The starting design was a nanobody that sat against a helical face and a neighboring loop of a glutathione S-transferase from Alphaproteobacteria. The structures and binding effects described here, however plausible, were computed and not measured.

Target sequence: MKLIISTTSPYSRKCRVMVRELGLDGQVEEIESHPFDDDPELLAANPLGRVPCLVLDDGQAYTESALIADYLCEQAGDPWPRDWNDRRLEALGNGLLDLTVARRVEMVRDEGIQSDYWIGRRERGIMRAIDELEMAVGALDTPLAQGPLTMAVALSYMDFRYPESQWRAGRPHLKSLLEAWEARPSFKATPPPVGA

Starting nanobody: EVQLVESGGGVVQPGGSLRLSCAASGFTISYYTMSWVRQAPGKGPEWVSSILVFFGTRLYADSVKGRFTISRDNSKNTLYLQMNSLRPEDTALYYCAKEDKRTDELEYSSQGTLVTVSS

Backbone model:
């Protein structure tokens, strides 16, 4: 299998972490493609032009990190809990990623065309989502599930793109969750690039 | 228990400057989006400026962009509004407000500080 990724994409990072945590790294080749380069191989596999994209040996392609994540779990024999609370937390964590990525995309536009309305709307959503996740994560039995992994990837993306953010203040459960994931070989092997 | 105390208002000529202060107690301002809102005589409340919590993003109403600057000093738990190039239409009672983390609704002080811009 081939996993088309970008090292700056948090959605790609989630799948790269799961490949390693699930013991699938011998079966999956990572192919780097930045989506803004519009590589023909990426566009042929994924009409959305997004990473990650999983391409099977028969040419079947799966796109969107959530679909790829469920596929990888099934290939590993479904070792992680997947109740409705985990599904809810993963969905909220993916929504947090969507907001943080959308804000980043807005902030790299020329200053004269940036929208104060959309910046404010996305930042408020980020704060509400982080506070909701802080309340929810304290009840989890294990960090080894798609929900808490998605949260950890999103918080690490906050550190990468928003190093001046103070998301840790008043959020000891999320702080501990990210520390637990950062200690794992899978996170250590997939850091976002310095200075990008 | 939560208190917001505004100060720094007064009478100033057109083109002049003032700096408003909002001393907060009962909460830590760096954990909340903080806003300035003004109410001119005979008008409803008008949002002026906000400083957002995670990124320090500063947002302004179009009517004040380039003239007003919001800031905060976390060590003094104090919000500021630097107002330059003041115009008669800036005459209003100015309030600071704490934004509710869940609903984004503004929590106002009861007093405000009066700014009068006139010759």
């Amino acid at each position: 299998m081939k996993l088309i990724i970008s090292t700056t994409s948090p959605y790609s990072r989630k799948c790269r972490v799961m490949v390693r945590e699930l013991g699938l790294d011998g079966q999956v080749e990572e192919i780097e493609s930045h989506p803004f380069d519009d590589d023909p191989e990426l566009l042929a596999a994924n009409p959305l032009g997004r990473v990650p994209c999983l391409v099977l040996d028969d040419g079947q392609a799966y796109t969107e990190s959530a679909l790829i994540a469920d596929y990888l779990c099934e290939q590993a024999g479904d070792p992680w809990p997947r109740d409705w609370n985990d599904r809810r937390l993963e969905a909220l964590g993916n929504g947090l990623l969507d907001l943080t990525v959308a804000r980043r995309v807005e902030m790299v536009r020329d200053e004269g065309i940036q929208s104060d309305y959309w910046i404010g709307r996305r930042e408020r959503g980020i704060m509400r989502a982080i506070d909701e996740l802080e309340m929810a994560v304290g009840a989890l039995d294990t960090p080894l599930a798609q929900g808490p992994l998605t949260m950890a990837v999103a918080l690490s993306y906050m550190d990468f793109r928003y190093p001046e953010s103070q998301w840790r203040a008043g959020r000891p459960h999320l702080k501990s969750l990210l520390e637990a994931w950062e200690a794992r070989p899978s996170f250590k092997a997939t850091p976002p690039p310095v200075g990008a | 228990e939560v208190q917001l105390v505004e100060s720094g208002g007064g009478v100033v000529q057109p083109g002049g400057s003032l700096r408003l202060s909002c001393a907060a107690s009962g909460f830590t301002i760096s954990y909340y989006t903080m806003s300035w809102v003004r109410q001119a005589p005979g008008k409803g409340p008008e949002w002026v400026s906000s400083i957002l919590v995670f990124f320090g993003t500063r947002l302004y109403a179009d009517s004040v962009k380039g003239r007003f600057t919001i800031s905060r000093d976390n060590s003094k738990n104090t919000l500021y509004l630097q107002m330059n190039s003041l115009r008669p239409e800036d005459t209003a009672l100015y309030y600071c407000a704490k934004e509710d983390k869940r609903t984004d609704e503004l929590e106002y002080s009861s007093q405000g500080t009066l700014v009068t811009v006139s010759s």

Numbering runs sequentially along each chain, not by an antibody scheme. The binder's F54 lay against target I126, M127, I130, Q166, W167 and R171, and its F55 against target R103, E123, I126, M158, Y162 and S165. Around this partly hydrophobic center, binder T57 hydrogen bonded to target R103 and E123, while binder K65, E99 and D104 formed salt bridges with target D116, R124 and R128, respectively. Each design was made from the running best, initially this one.

Swapping L to P at position 59 was predicted to diminish binding. The leucine had rested on target D116, and with proline the binder could not be placed reliably. Proline lacks an amide hydrogen and restricts the backbone, so it may have distorted this strand.

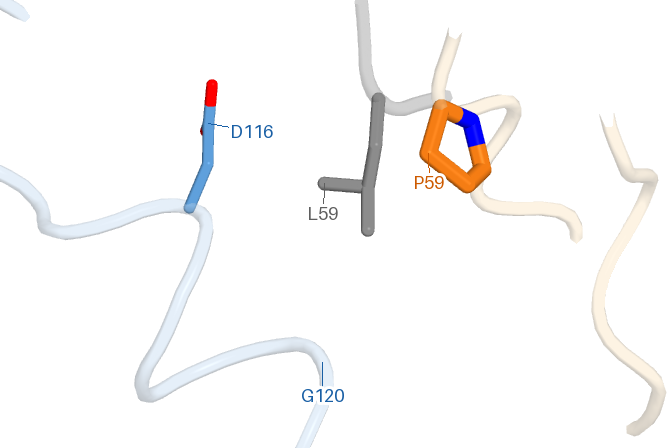
L to P at position 59, with the old side chain gray, the new one orange and target D116 and G120 blue. Here and below, any dashes link polar atoms that lie close in one sampled model; the text counts only contacts that most of the models share.

A design combining F to W at position 55, L to F at position 59 and E to M at position 99 was predicted to bind worse. No dependable binding mode emerged. It enlarged two packing residues and removed the charge that paired with target R124, and any of these could have been responsible.

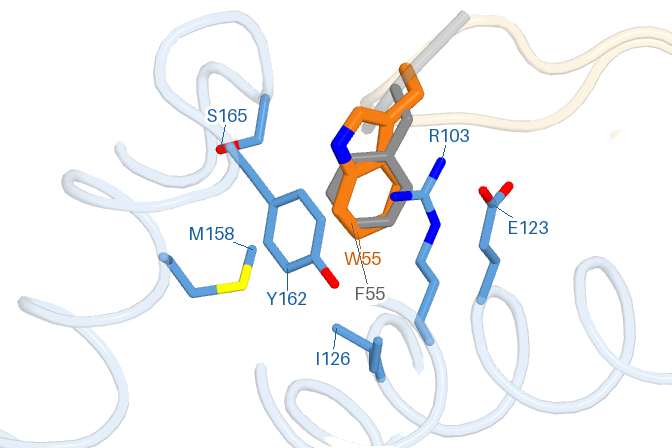
F to W at position 55, among target R103, E123, I126, M158, Y162 and S165.

Changing T to N at position 33 was predicted to boost binding greatly, and this design became the running best. The threonine had only grazed target R124, and the asparagine only grazed R124 and M127. Elsewhere, binder F54 left target R171 and gained packing on E123 and M158, the backbone of binder F55 gained a hydrogen bond to target E123, and binder K101 no longer sat near the like charge of target R171. The benefit was probably indirect, through better seating of the neighboring loops.

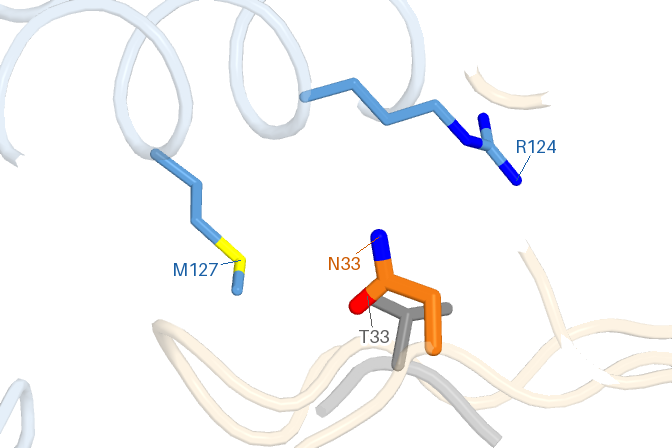
T to N at position 33, beside target R124 and M127.

With L to K at position 52, predicted binding was sharply reduced. The leucine had packed against target E123, whereas the lysine design had no convincing placement. Although lysine could in principle pair with that glutamate, a partly buried positive charge near target R124 may have cost more.

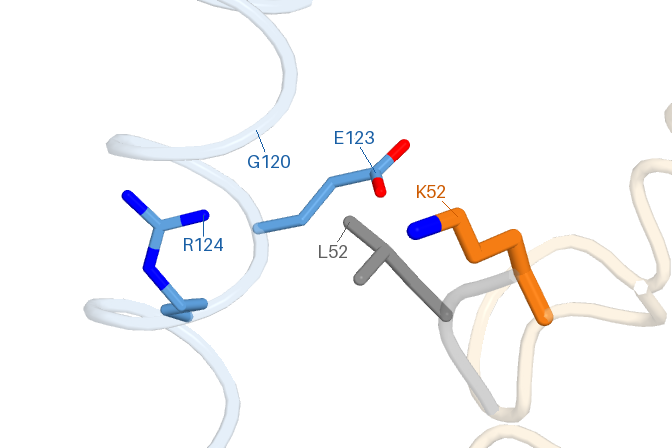
L to K at position 52, beside target G120, E123 and R124.

The swap of L to F at position 52 was computed to be unfavorable. The ring reached target G120 and R124 as well as E123, but binder F54 lost its packing on target E123 and M158, and binder F55 lost its backbone hydrogen bond. Extra bulk here seemed to unseat the central residues.

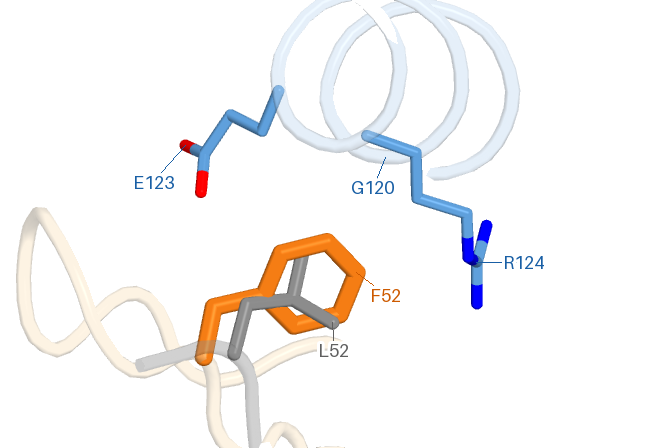
L to F at position 52, beside target G120, E123 and R124.

Together, Y to H at position 31, F to Y at position 54 and E to I at position 99 were predicted to diminish binding greatly. The complex could not be modelled with confidence. A hydroxyl among the hydrophobic target residues I126, M127 and I130 may have been costly, as may losing the salt bridge to target R124, but the effects were not separated.

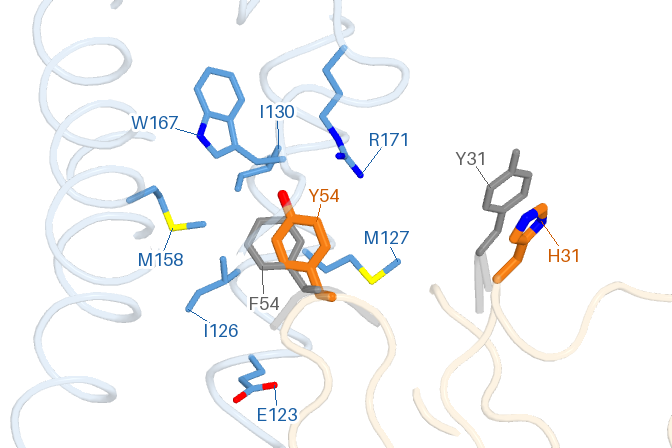
F to Y at position 54 and Y to H at position 31, with target E123, I126, M127, I130, M158, W167 and R171.

The design with F to Y at position 54, F to Y at position 55 and G to I at position 56 was predicted to bind far more weakly. It too lacked a reliable placement. Both central rings gained hydroxyls, which are costly to bury without partners, and a glycine that had skimmed target E123 became bulky and less flexible. No single swap could be blamed.

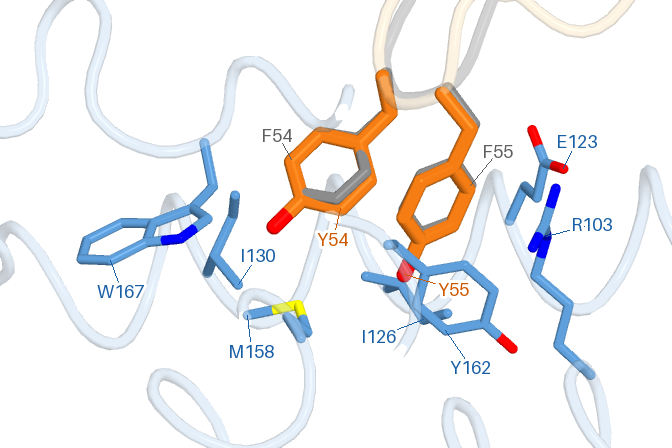
F to Y at positions 54 and 55, with target R103, E123, I126, I130, M158, Y162 and W167.

After Y to F at position 31, predicted binding was essentially unchanged, and the swap was not kept. Either ring only brushed target M127, suggesting that the hydroxyl contributed little.

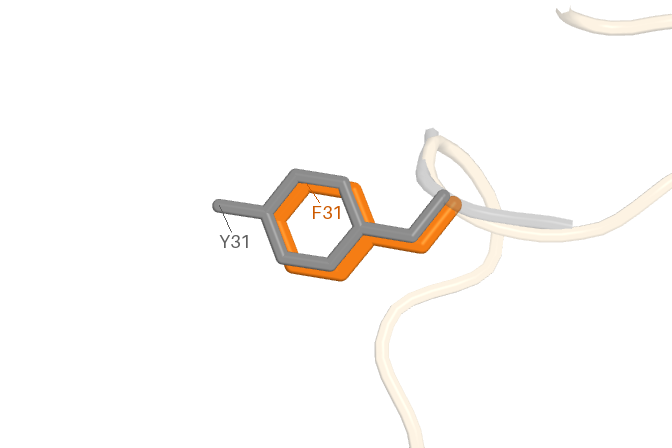
Y to F at position 31, with no target residue near enough to be drawn.

Swapping F to L at position 54 was computed to be favorable and gave the new running best. Leucine kept the packing on target I126, M127, I130 and W167, gave up E123 and M158, and formed a hydrogen bond between its backbone and that of target Q166. The smaller side chain may have let the two backbones meet while still covering the hydrophobic patch.

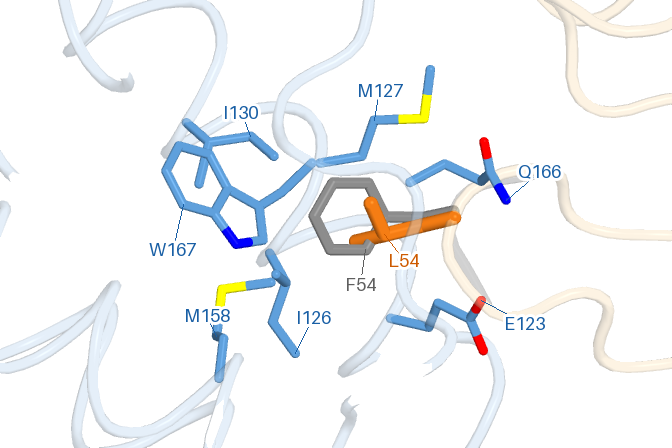
F to L at position 54, among target E123, I126, M127, I130, M158, Q166 and W167.

With F to A at position 55, the design was predicted to bind far worse. The ring had spanned target R103, E123, I126, M158, Y162 and S165, whereas alanine scarcely reached R103 and E123 and lost the backbone hydrogen bond. Binder L54 also shifted, losing target I130 and its bond to Q166. The phenylalanine appeared both to fill this site and to hold its neighbor in place.

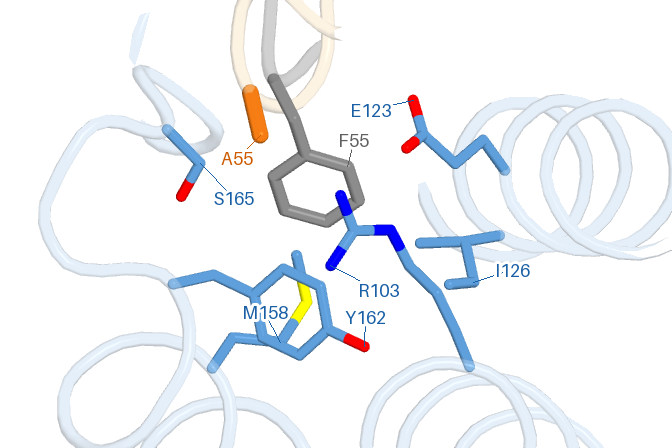
F to A at position 55, among target R103, E123, I126, M158, Y162 and S165.

Changing D to G at position 104 left predicted binding about the same, so the aspartate stayed. Its packing on target R124 and salt bridge to R128 disappeared, while binder E99 gained packing on R124. That gain may have compensated, or the bridge may have been worth little.

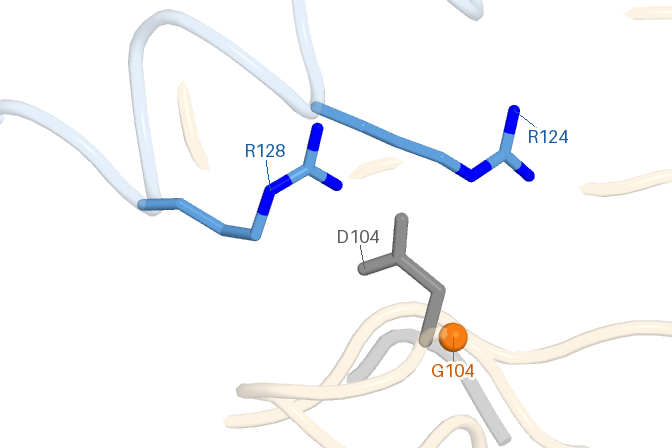
D to G at position 104, beside target R124 and R128.

The swap of S to H at position 35 was predicted to diminish binding. Neither residue made a lasting contact with the target, but the partners of target R124 rearranged. Binder S50 lost the hydrogen bond it made to that arginine in the running best, binder D104 traded packing for a salt bridge, and binder E99 gained packing. The larger histidine may have disturbed this network indirectly.

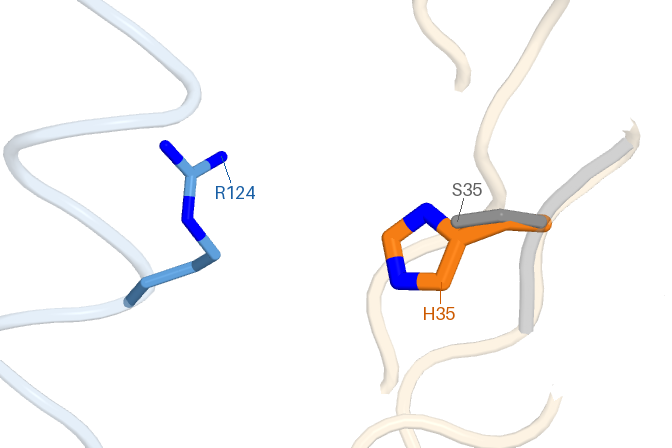
S to H at position 35, shown with target R124.

Changing N to E at position 33 was computed to be unfavorable. Where asparagine had made only glancing contact, glutamate formed a salt bridge with target R124. However, that arginine lost its bonds to binder S50 and E99, and binder K101 came off target M127. The new bridge apparently competed with existing interactions instead of adding to them.

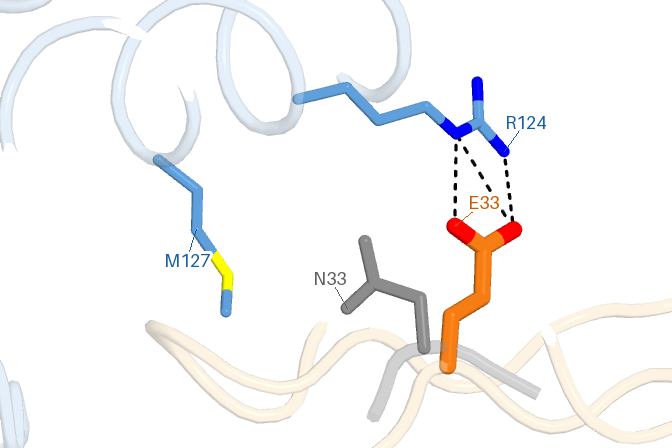
N to E at position 33, beside target R124 and M127.

A design carrying F to V at position 55, T to D at position 57 and R to Q at position 102 was predicted to bind much more weakly. Its position on the target was uncertain. Losing the ring was a likely cause, given the alanine result, though replacing the threonine that bonded to target R103 and E123 may also have hurt. Binder R102 had only skirted target R128 and M135.

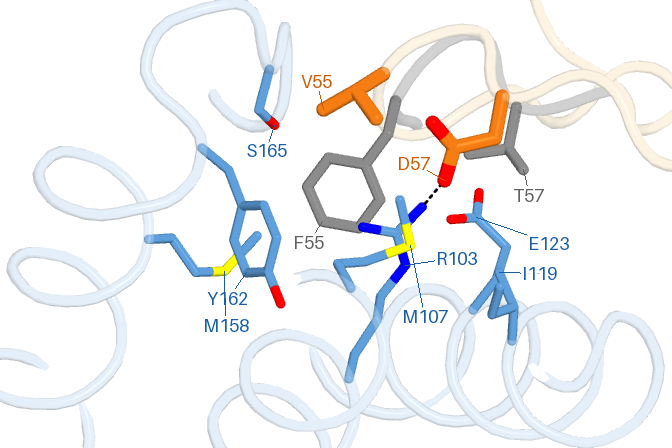
F to V at position 55 and T to D at position 57, with target R103, M107, I119, E123, M158, Y162 and S165.

With Y to E at position 31, M to T at position 34 and D to G at position 104, predicted binding was roughly unchanged, and the running best stood. Position 31 still brushed target M127, and position 34 had no stable contact before or after. The bridge to target R128 again vanished as binder E99 gained packing on target R124.

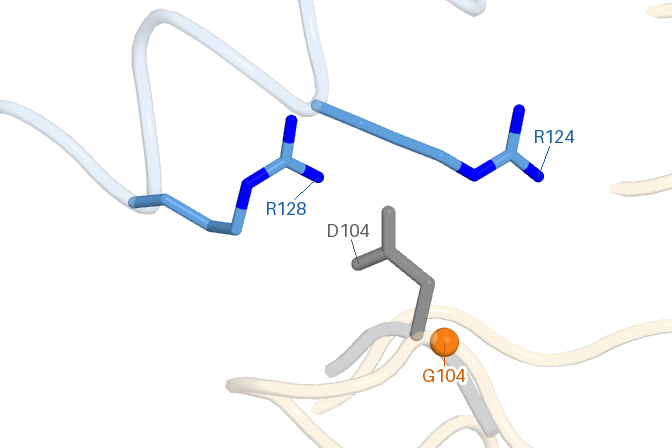
D to G at position 104, shown with target R124 and R128.

Swapping V to I at position 53 was computed to be about neutral and was not carried forward. Both side chains lay against target M127, while binder K101 lost its packing on that methionine. There seemed to be room for the extra carbon but no net benefit.

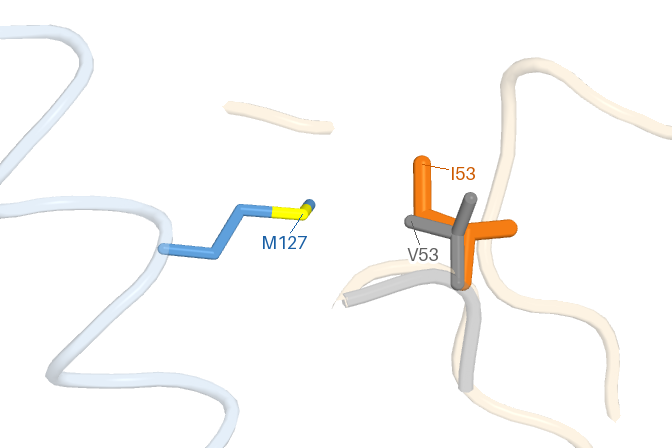
V to I at position 53, beside target M127.

The design combining I to F at position 29, Y to E at position 31 and K to N at position 101 was predicted to bind more tightly and became the running best. Position 29 made no lasting target contact in either form, and position 31 still grazed target M127. The lysine had packed on that methionine, whereas asparagine only brushed it and target R128. These contacts did not explain the gain, and no swap could be credited alone.

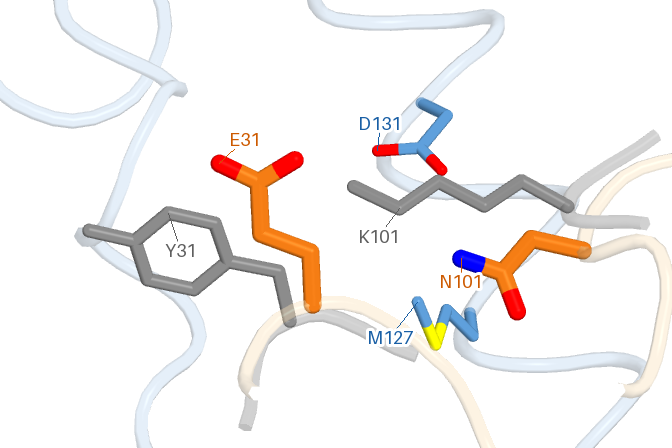
K to N at position 101 and Y to E at position 31, with target M127 and D131.

That design was the best overall and was predicted to bind far better than the start, with a confidently modelled interface. It differed from the start by F29, E31, N33, L54 and N101.

Final nanobody: EVQLVESGGGVVQPGGSLRLSCAASGFTFSEYNMSWVRQAPGKGPEWVSSILVLFGTRLYADSVKGRFTISRDNSKNTLYLQMNSLRPEDTALYYCAKEDNRTDELEYSSQGTLVTVSS

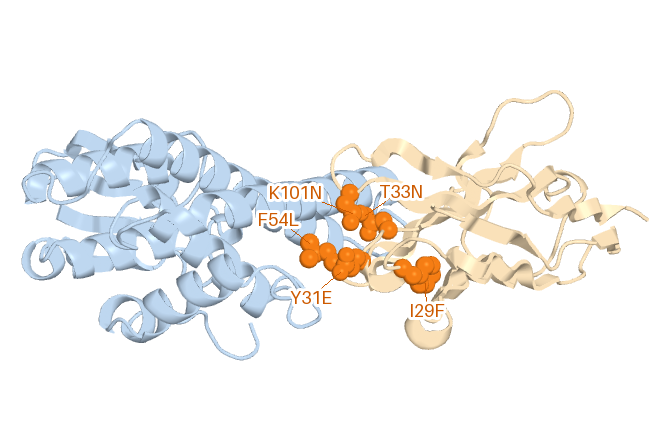
The whole final complex, with the target pale blue, the binder pale orange and the side chains that differ from the start as orange spheres.

For this target, the predictions favored a hydrophobic pair at the center of the binder: leucine at position 54 against target I126, M127, I130 and W167, and phenylalanine at position 55 reaching target M158 and Y162, with their backbones bonded to target Q166 and E123. Around them, the predictions preferred leucine at binder position 52 and asparagine at 33, and accepted valine or isoleucine at 53. The best design also kept a polar rim, with binder S50 and E99 on target R124, binder T57 on target R103 and E123, and binder K65 and the Y60 backbone on target D116, though these were not tested singly. Binder positions 31 and 104 tolerated the changes tried.

The predictions argued against stripping the ring from binder position 55, and against lysine or phenylalanine at 52, proline at 59, histidine at 35 and a competing acid at 33. Tyrosine at 54 or 55 and tryptophan at 55 were disfavored too, but were only tried alongside other swaps. A new contact tended not to help predicted binding when it unsettled the central pair or the network around target R124.